Researcher: How can a small helical protein grip a surface where exposed hydrophobic side chains lie among acidic and basic ones? That is the problem posed by this site on a DUF2383 domain-containing protein from Thiocapsa sp.

Target: MTDPADATEALVTLQTRLIDAGEGYAEGAKRAKRADDPTMTRILQELRALHTTHAATLSATLMARGVEPDADGSFLQHIHKAVISVRSALGALGESAMPGVRDGEERFLSLYDDTLNLASSDAEVVALLETQRREVSEAIDLMRAIEAAVG

Starting binder: SEVDRLFEEAISEIRKAIAAVKDPRLKRLTEELLEATEHLADLASRREAGGGVSSEQIHQAASRIFNLDEEIVRLPPIVLAEEAAEEEANN

Modeller: It has to cover the greasy parts without stranding charges away from water or a partner. All structures and binding effects here are computed predictions, not measurements. Each mutant of this three-helix minibinder is compared with the incumbent, the best design so far.

Researcher: What does Pro76His do in the binder's third helix?

Modeller: It is expected to make little difference. Histidine reaches the target's Phe75 and Leu76, where proline has no lasting contact, but the starting design remains the incumbent.

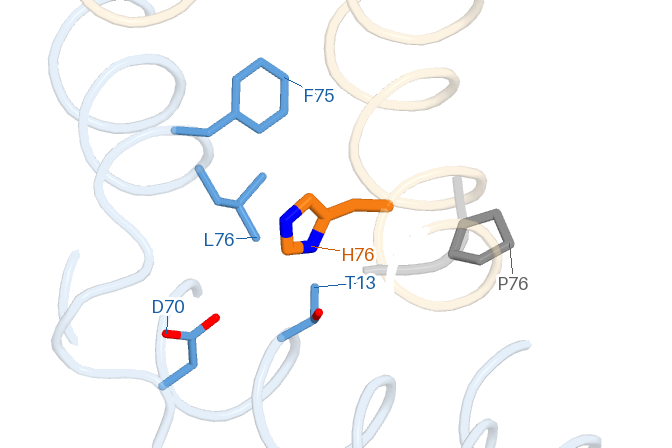
Pro76His near the target's Phe75 and Leu76, with the old side chain gray, the new one orange and target residues blue. Each close-up shows one of several predicted models, with close polar atoms joined by dashes; the discussion ignores those that don't recur across predictions.

Researcher: And Ala10Arg+Leu40Pro?

Modeller: That is expected to be a far weaker binder, and it cannot be placed reliably on the target. Binder Ala10 rests on the target's Ala82, while Leu40 only grazes its Val86 and Leu90. Arginine may be too large, or proline may disrupt the second helix.

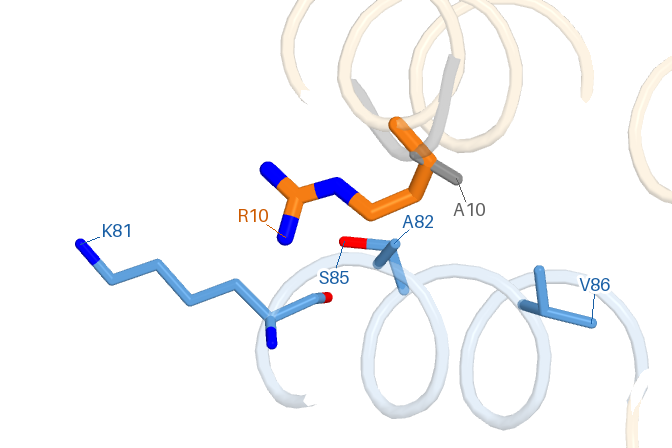
Ala10Arg, laid onto the earlier design's pose, near the target's Lys81, Ala82, Ser85 and Val86.

Researcher: What about Arg74Lys+Pro76His+Ile78Tyr?

Modeller: This is expected to be a stronger binder and becomes the incumbent. Lysine keeps arginine's salt bridge to the target's Asp114 and adds a hydrogen bond to its Ser110. Tyrosine lies against the target's Asp6 and Leu118, whereas isoleucine meets Glu9. Histidine again covers the target's Phe75 and Leu76. Since it is neutral alone, the gain probably needs one or both of the other mutations.

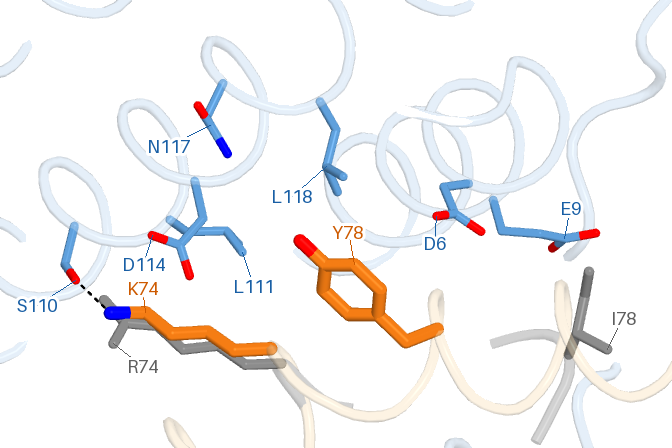
Arg74Lys and Ile78Tyr with the target's Asp6, Glu9, Ser110, Asp114 and Leu118.

Researcher: How does Ala17Trp+Ser55His+Ser63Asp compare?

Modeller: It is expected to hurt. Tryptophan keeps alanine's contact with the target's Phe75 but trades Ile79 for Ser74 and His78. Histidine preserves the hydrogen bond to the target's Glu95, while the new aspartate sits near its Asp103. Bulk or charge repulsion could be responsible.

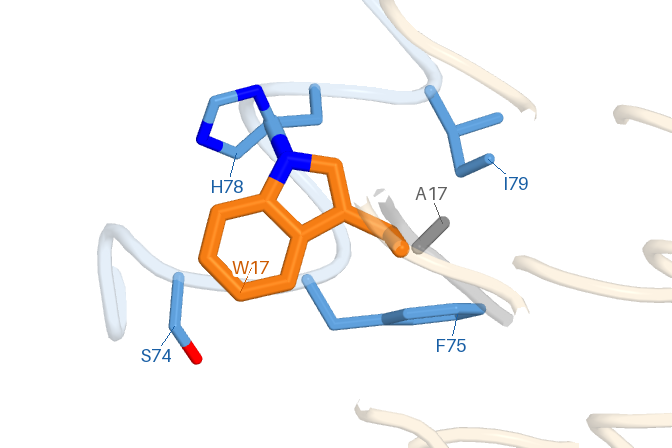
Ala17Trp beside the target's Ser74, Phe75, His78 and Ile79.

Researcher: Suppose the only change is Glu70Arg.

Modeller: A weaker binder is expected. Glutamate forms a salt bridge with the target's Arg107 and a hydrogen bond with its Ser110. Arginine loses both and lies against a like charge, which suggests this position suits an acid.

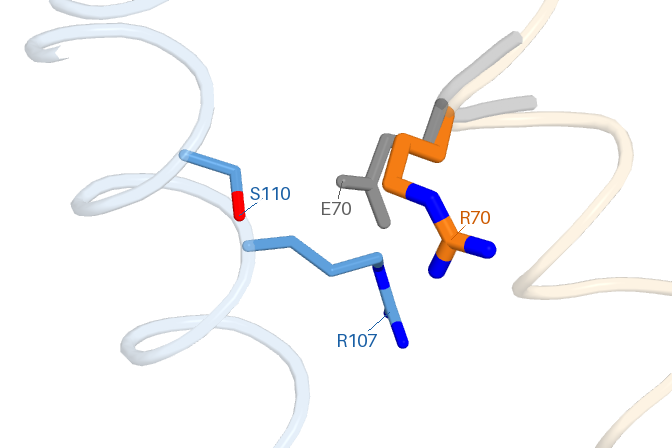
Glu70Arg with the target's Arg107 and Ser110.

Researcher: What happens with Leu6His+Tyr78Ile+Leu80Tyr?

Modeller: Together they are expected to hurt. Histidine keeps leucine's contacts with the target's Ser88 and Ala89 and adds Arg31, and Tyr80 still meets the target's Glu9. Isoleucine gives up tyrosine's hold on the target's Asp6 and Leu118, a plausible but unisolated cost.

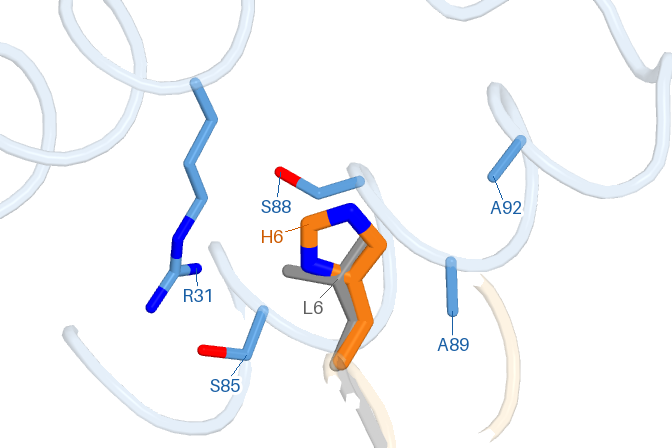
Leu6His near the target's Arg31, Ser88 and Ala89, with the old binder laid onto the new pose.

Researcher: And Glu13His+Glu70Phe+His76Gly?

Modeller: This mutant is expected to bind more weakly. His13 reproduces glutamate's contacts, including the hydrogen bond to the target's His78. Phe70 leans on the target's Arg107 and Leu111 but cannot supply the acid's polar bonds. Glycine lets go of the target's Phe75 and Leu76 and may also loosen the helix.

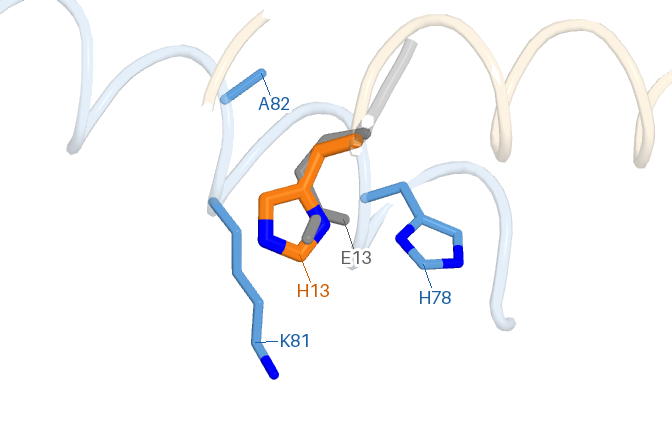
Glu13His beside the target's His78, Lys81 and Ala82.

Researcher: Where does Ala44Phe+Glu48Ile+Lys74Tyr land?

Modeller: It is expected to be a weaker binder. Phenylalanine extends alanine's contact with the target's Leu93 to Ala89 and Leu90, but binder Ile48 and Val3 fall away from that leucine. Tyrosine also forfeits lysine's bonds to the target's Ser110 and Asp114. These losses may outweigh the new packing.

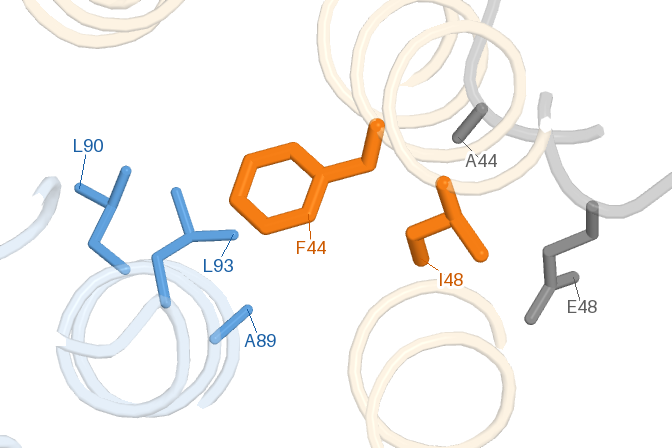
Ala44Phe and Glu48Ile near the target's Ala89, Leu90 and Leu93.

Researcher: What of Asp69Glu+Lys74Leu?

Modeller: The pair is expected to hurt. Glutamate stays on the target's Val83 but, despite keeping the charge, loses aspartate's salt bridge to Arg17. Leucine touches the target's Leu111 instead of pairing with Asp114 and Ser110. Either loss could matter.

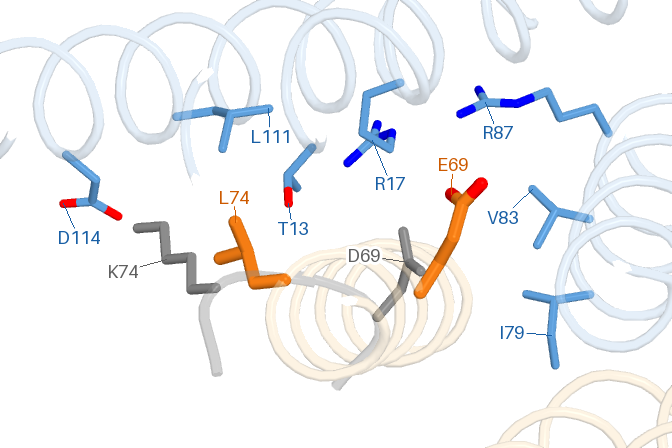
Asp69Glu and Lys74Leu with the target's Arg17, Val83, Leu111 and Asp114.

Researcher: And Asp69Lys+Leu80Glu?

Modeller: Weaker binding is expected. Lysine swaps the bridge to the target's Arg17 for one to Asp20, but comes close to its positive Arg87. Glu80 loses leucine's contact with the target's Glu9, perhaps because the acids repel.

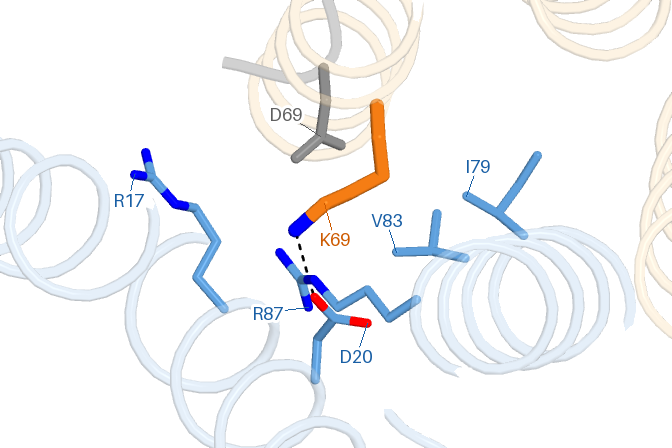
Asp69Lys among the target's Arg17, Asp20, Val83 and Arg87.

Researcher: How does Glu13Lys+Ala17Glu fare?

Modeller: No real change is expected, so the incumbent stays. Lysine drops the hydrogen bond to the target's His78, while Glu17 makes one and keeps alanine's contacts with the target's Phe75 and Ile79. One may compensate for the other, and position 17 can evidently take more than alanine.

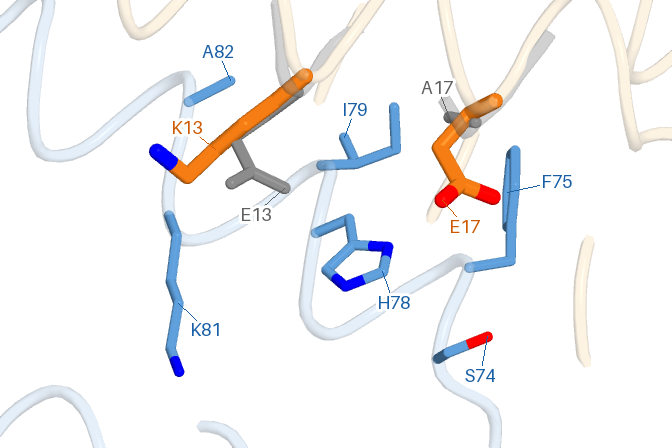
Ala17Glu and Glu13Lys with the target's Phe75, His78, Ile79, Lys81 and Ala82.

Researcher: What does Leu6Phe+Glu48Asp+Ser55Asp do?

Modeller: It is expected to hurt. Phenylalanine spreads beyond leucine's footprint to the target's Glu27, Arg31 and Ala92, while Asp48 no longer reaches its Leu93. Asp55 loses serine's hydrogen bond to the target's Glu95, and binder Arg47 loses its salt bridge there. A nearby acid may be unwelcome to that glutamate.

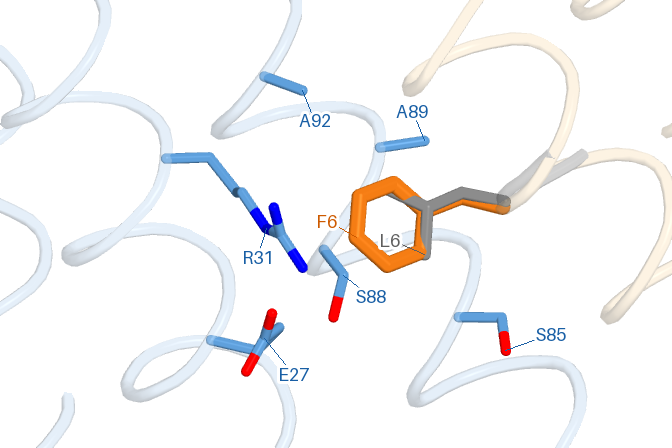
Leu6Phe near the target's Glu27, Arg31, Ser88, Ala89 and Ala92, with the old binder laid onto the new pose.

Researcher: And Glu9Lys+Leu40Ile+Glu48Asp?

Modeller: Binding is expected to stay about the same, and none is kept. Before and after, binder position 9 only brushes the target's Ser85, and position 40 its Leu90. Asp48 again leaves the target's Leu93, so that contact seems dispensable.

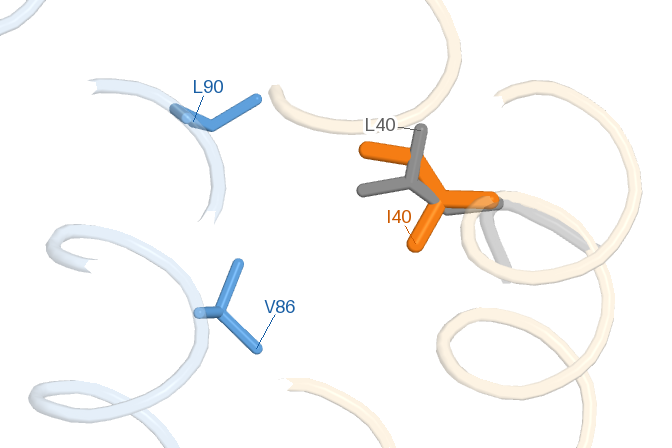
Leu40Ile near the target's Val86 and Leu90.

Researcher: What about Ala10Gln+Ile72Phe?

Modeller: A much weaker binder is expected. Glutamine reaches past the target's Ala82 to Ser85 and Val86, while phenylalanine meets the same target residues as isoleucine, Phe75 and Ile79. Binder Phe7, Glu13 and Thr30 lose contacts, which suggests crowding. Both mutants that enlarge Ala10 fare very poorly, though each carries another mutation.

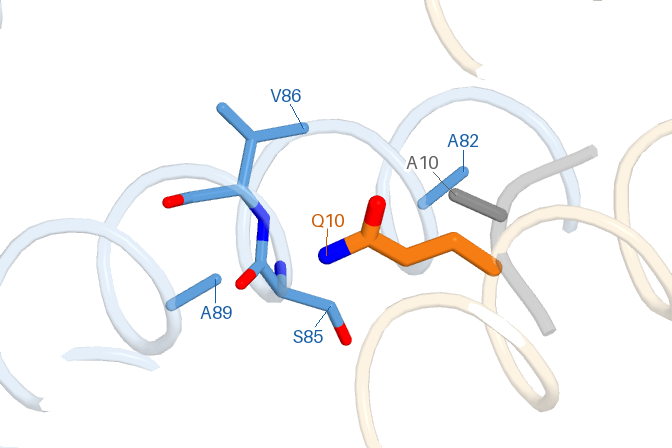
Ala10Gln against the target's Ala82, Ser85 and Val86.

Researcher: How about Glu13Tyr+His76Gly?

Modeller: That is expected to hurt. Tyrosine keeps glutamate's packing on the target's His78, Lys81 and Ala82, without the hydrogen bond. Glycine again abandons the target's Phe75 and Leu76, and binder Glu70 and Lys74 lose their hydrogen bonds to its Ser110. A floppier third helix is one possible reason.

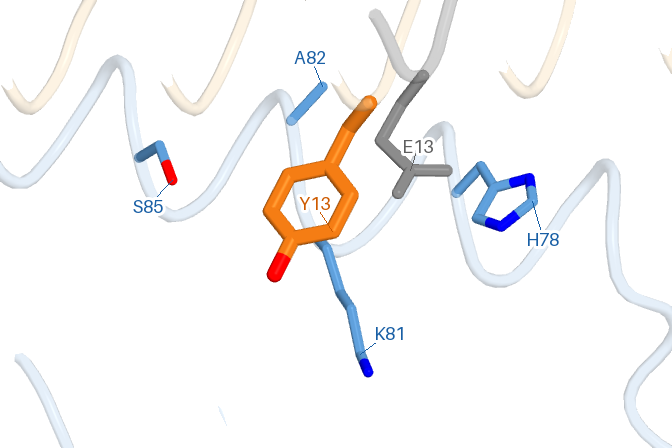
Glu13Tyr beside the target's His78, Lys81 and Ala82.

Researcher: And Leu80Lys alone?

Modeller: It is expected to be a far stronger binder and takes over as incumbent. Lysine lies against the target's Glu9, as leucine does, while binder His76 gains a hydrogen bond to the target's Thr13 and Ile65 reaches its Val86. A positive charge plausibly suits this acidic neighbour better than leucine, tyrosine or glutamate. No salt bridge appears, however, and the contacts hardly explain so large a gain.

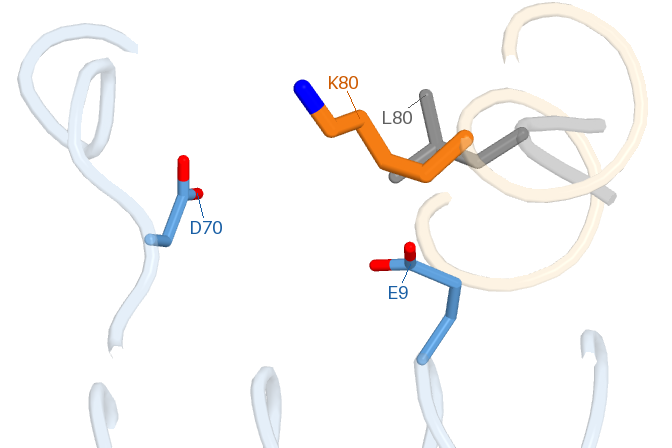
Leu80Lys with the target's Glu9 and Asp70.

Researcher: What does Glu2Leu+Ile58Val+Pro77Glu bring?

Modeller: It is expected to hurt badly. Leu2 settles more firmly on the target's Ala92, and Val58 keeps its Leu93. Proline nestles against the target's Glu9, Ala10 and Thr13, whereas Glu77 only skims its Leu111. Replacing that compact ring with an acid near an acidic patch is the likeliest cause, though it is not isolated.

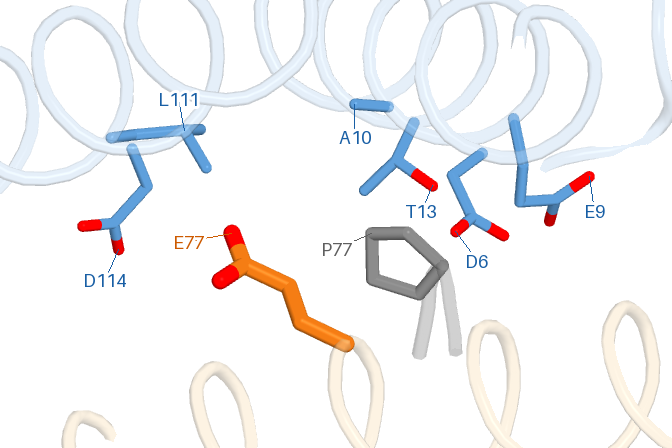
Pro77Glu near the target's Glu9, Ala10, Thr13 and Leu111.

Researcher: And Asn67Asp+Val73Thr?

Modeller: These are expected to help, giving a new incumbent. Aspartate turns asparagine's hydrogen bond with the target's Arg107 into a salt bridge. Threonine, shaped much like valine, keeps the target's Leu111 and exchanges contact with Arg17 for a hydrogen bond to its His80. Either or both could supply the gain.

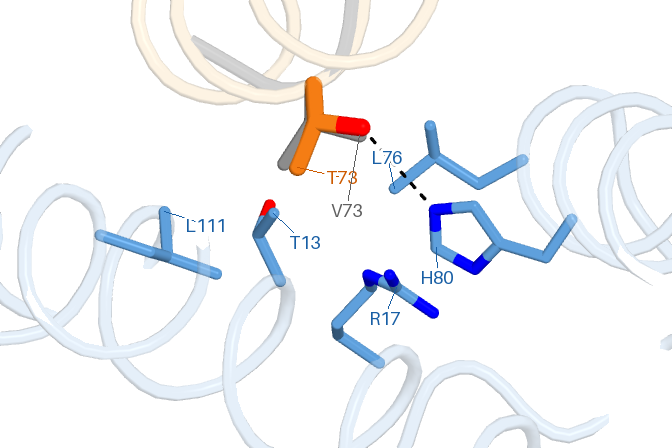
Val73Thr with the target's Arg17, His80 and Leu111.

Researcher: Which design is best overall?

Modeller: This incumbent, carrying Asn67Asp+Val73Thr+Arg74Lys+Pro76His+Ile78Tyr+Leu80Lys, all in the third helix. It is expected to be a far stronger binder than the start, and its interface is predicted with confidence.

Final binder: SEVDRLFEEAISEIRKAIAAVKDPRLKRLTEELLEATEHLADLASRREAGGGVSSEQIHQAASRIFDLDEEITKLHPYVKAEEAAEEEANN

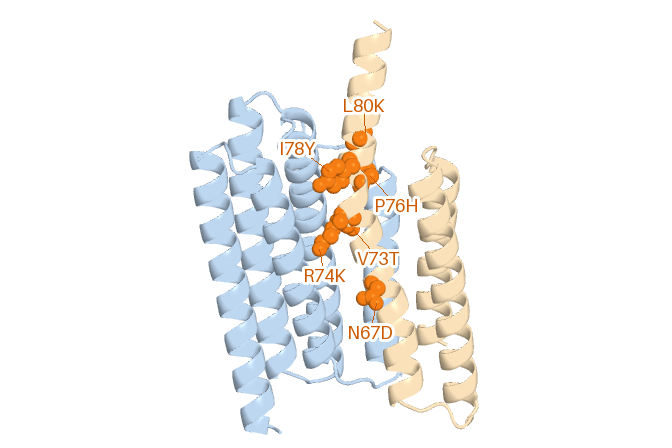
The whole final complex, with the target pale blue, the binder pale orange and side chains that differ from the start as orange spheres.

Researcher: So what does this target want from a binder?

Modeller: The predictions favor a close-fitting hydrophobic centre with matched polar groups around it. Binder Leu6, Phe7, Phe66 and Ile72 cover the target's exposed stretch from Phe75 to Leu90, with a small side chain at position 10 facing its Ala82. Acids at binder positions 67 and 70 suit the target's Arg107, and threonine at 73 offers a hydroxyl to its His80. Lysine at 74 pairs with the target's Asp114 and Ser110, and lysine at 80 suits its Glu9. Binder His76, Pro77 and Tyr78 supply packing nearby.

The clearest thing to avoid is a positive charge at binder position 70. Mutants with several changes also argue, less directly, against bulk at 10, proline at 40, glycine at 76, losing the positive charge at 74, and acids at 55, 63, 77 or 80, near the target's own acids.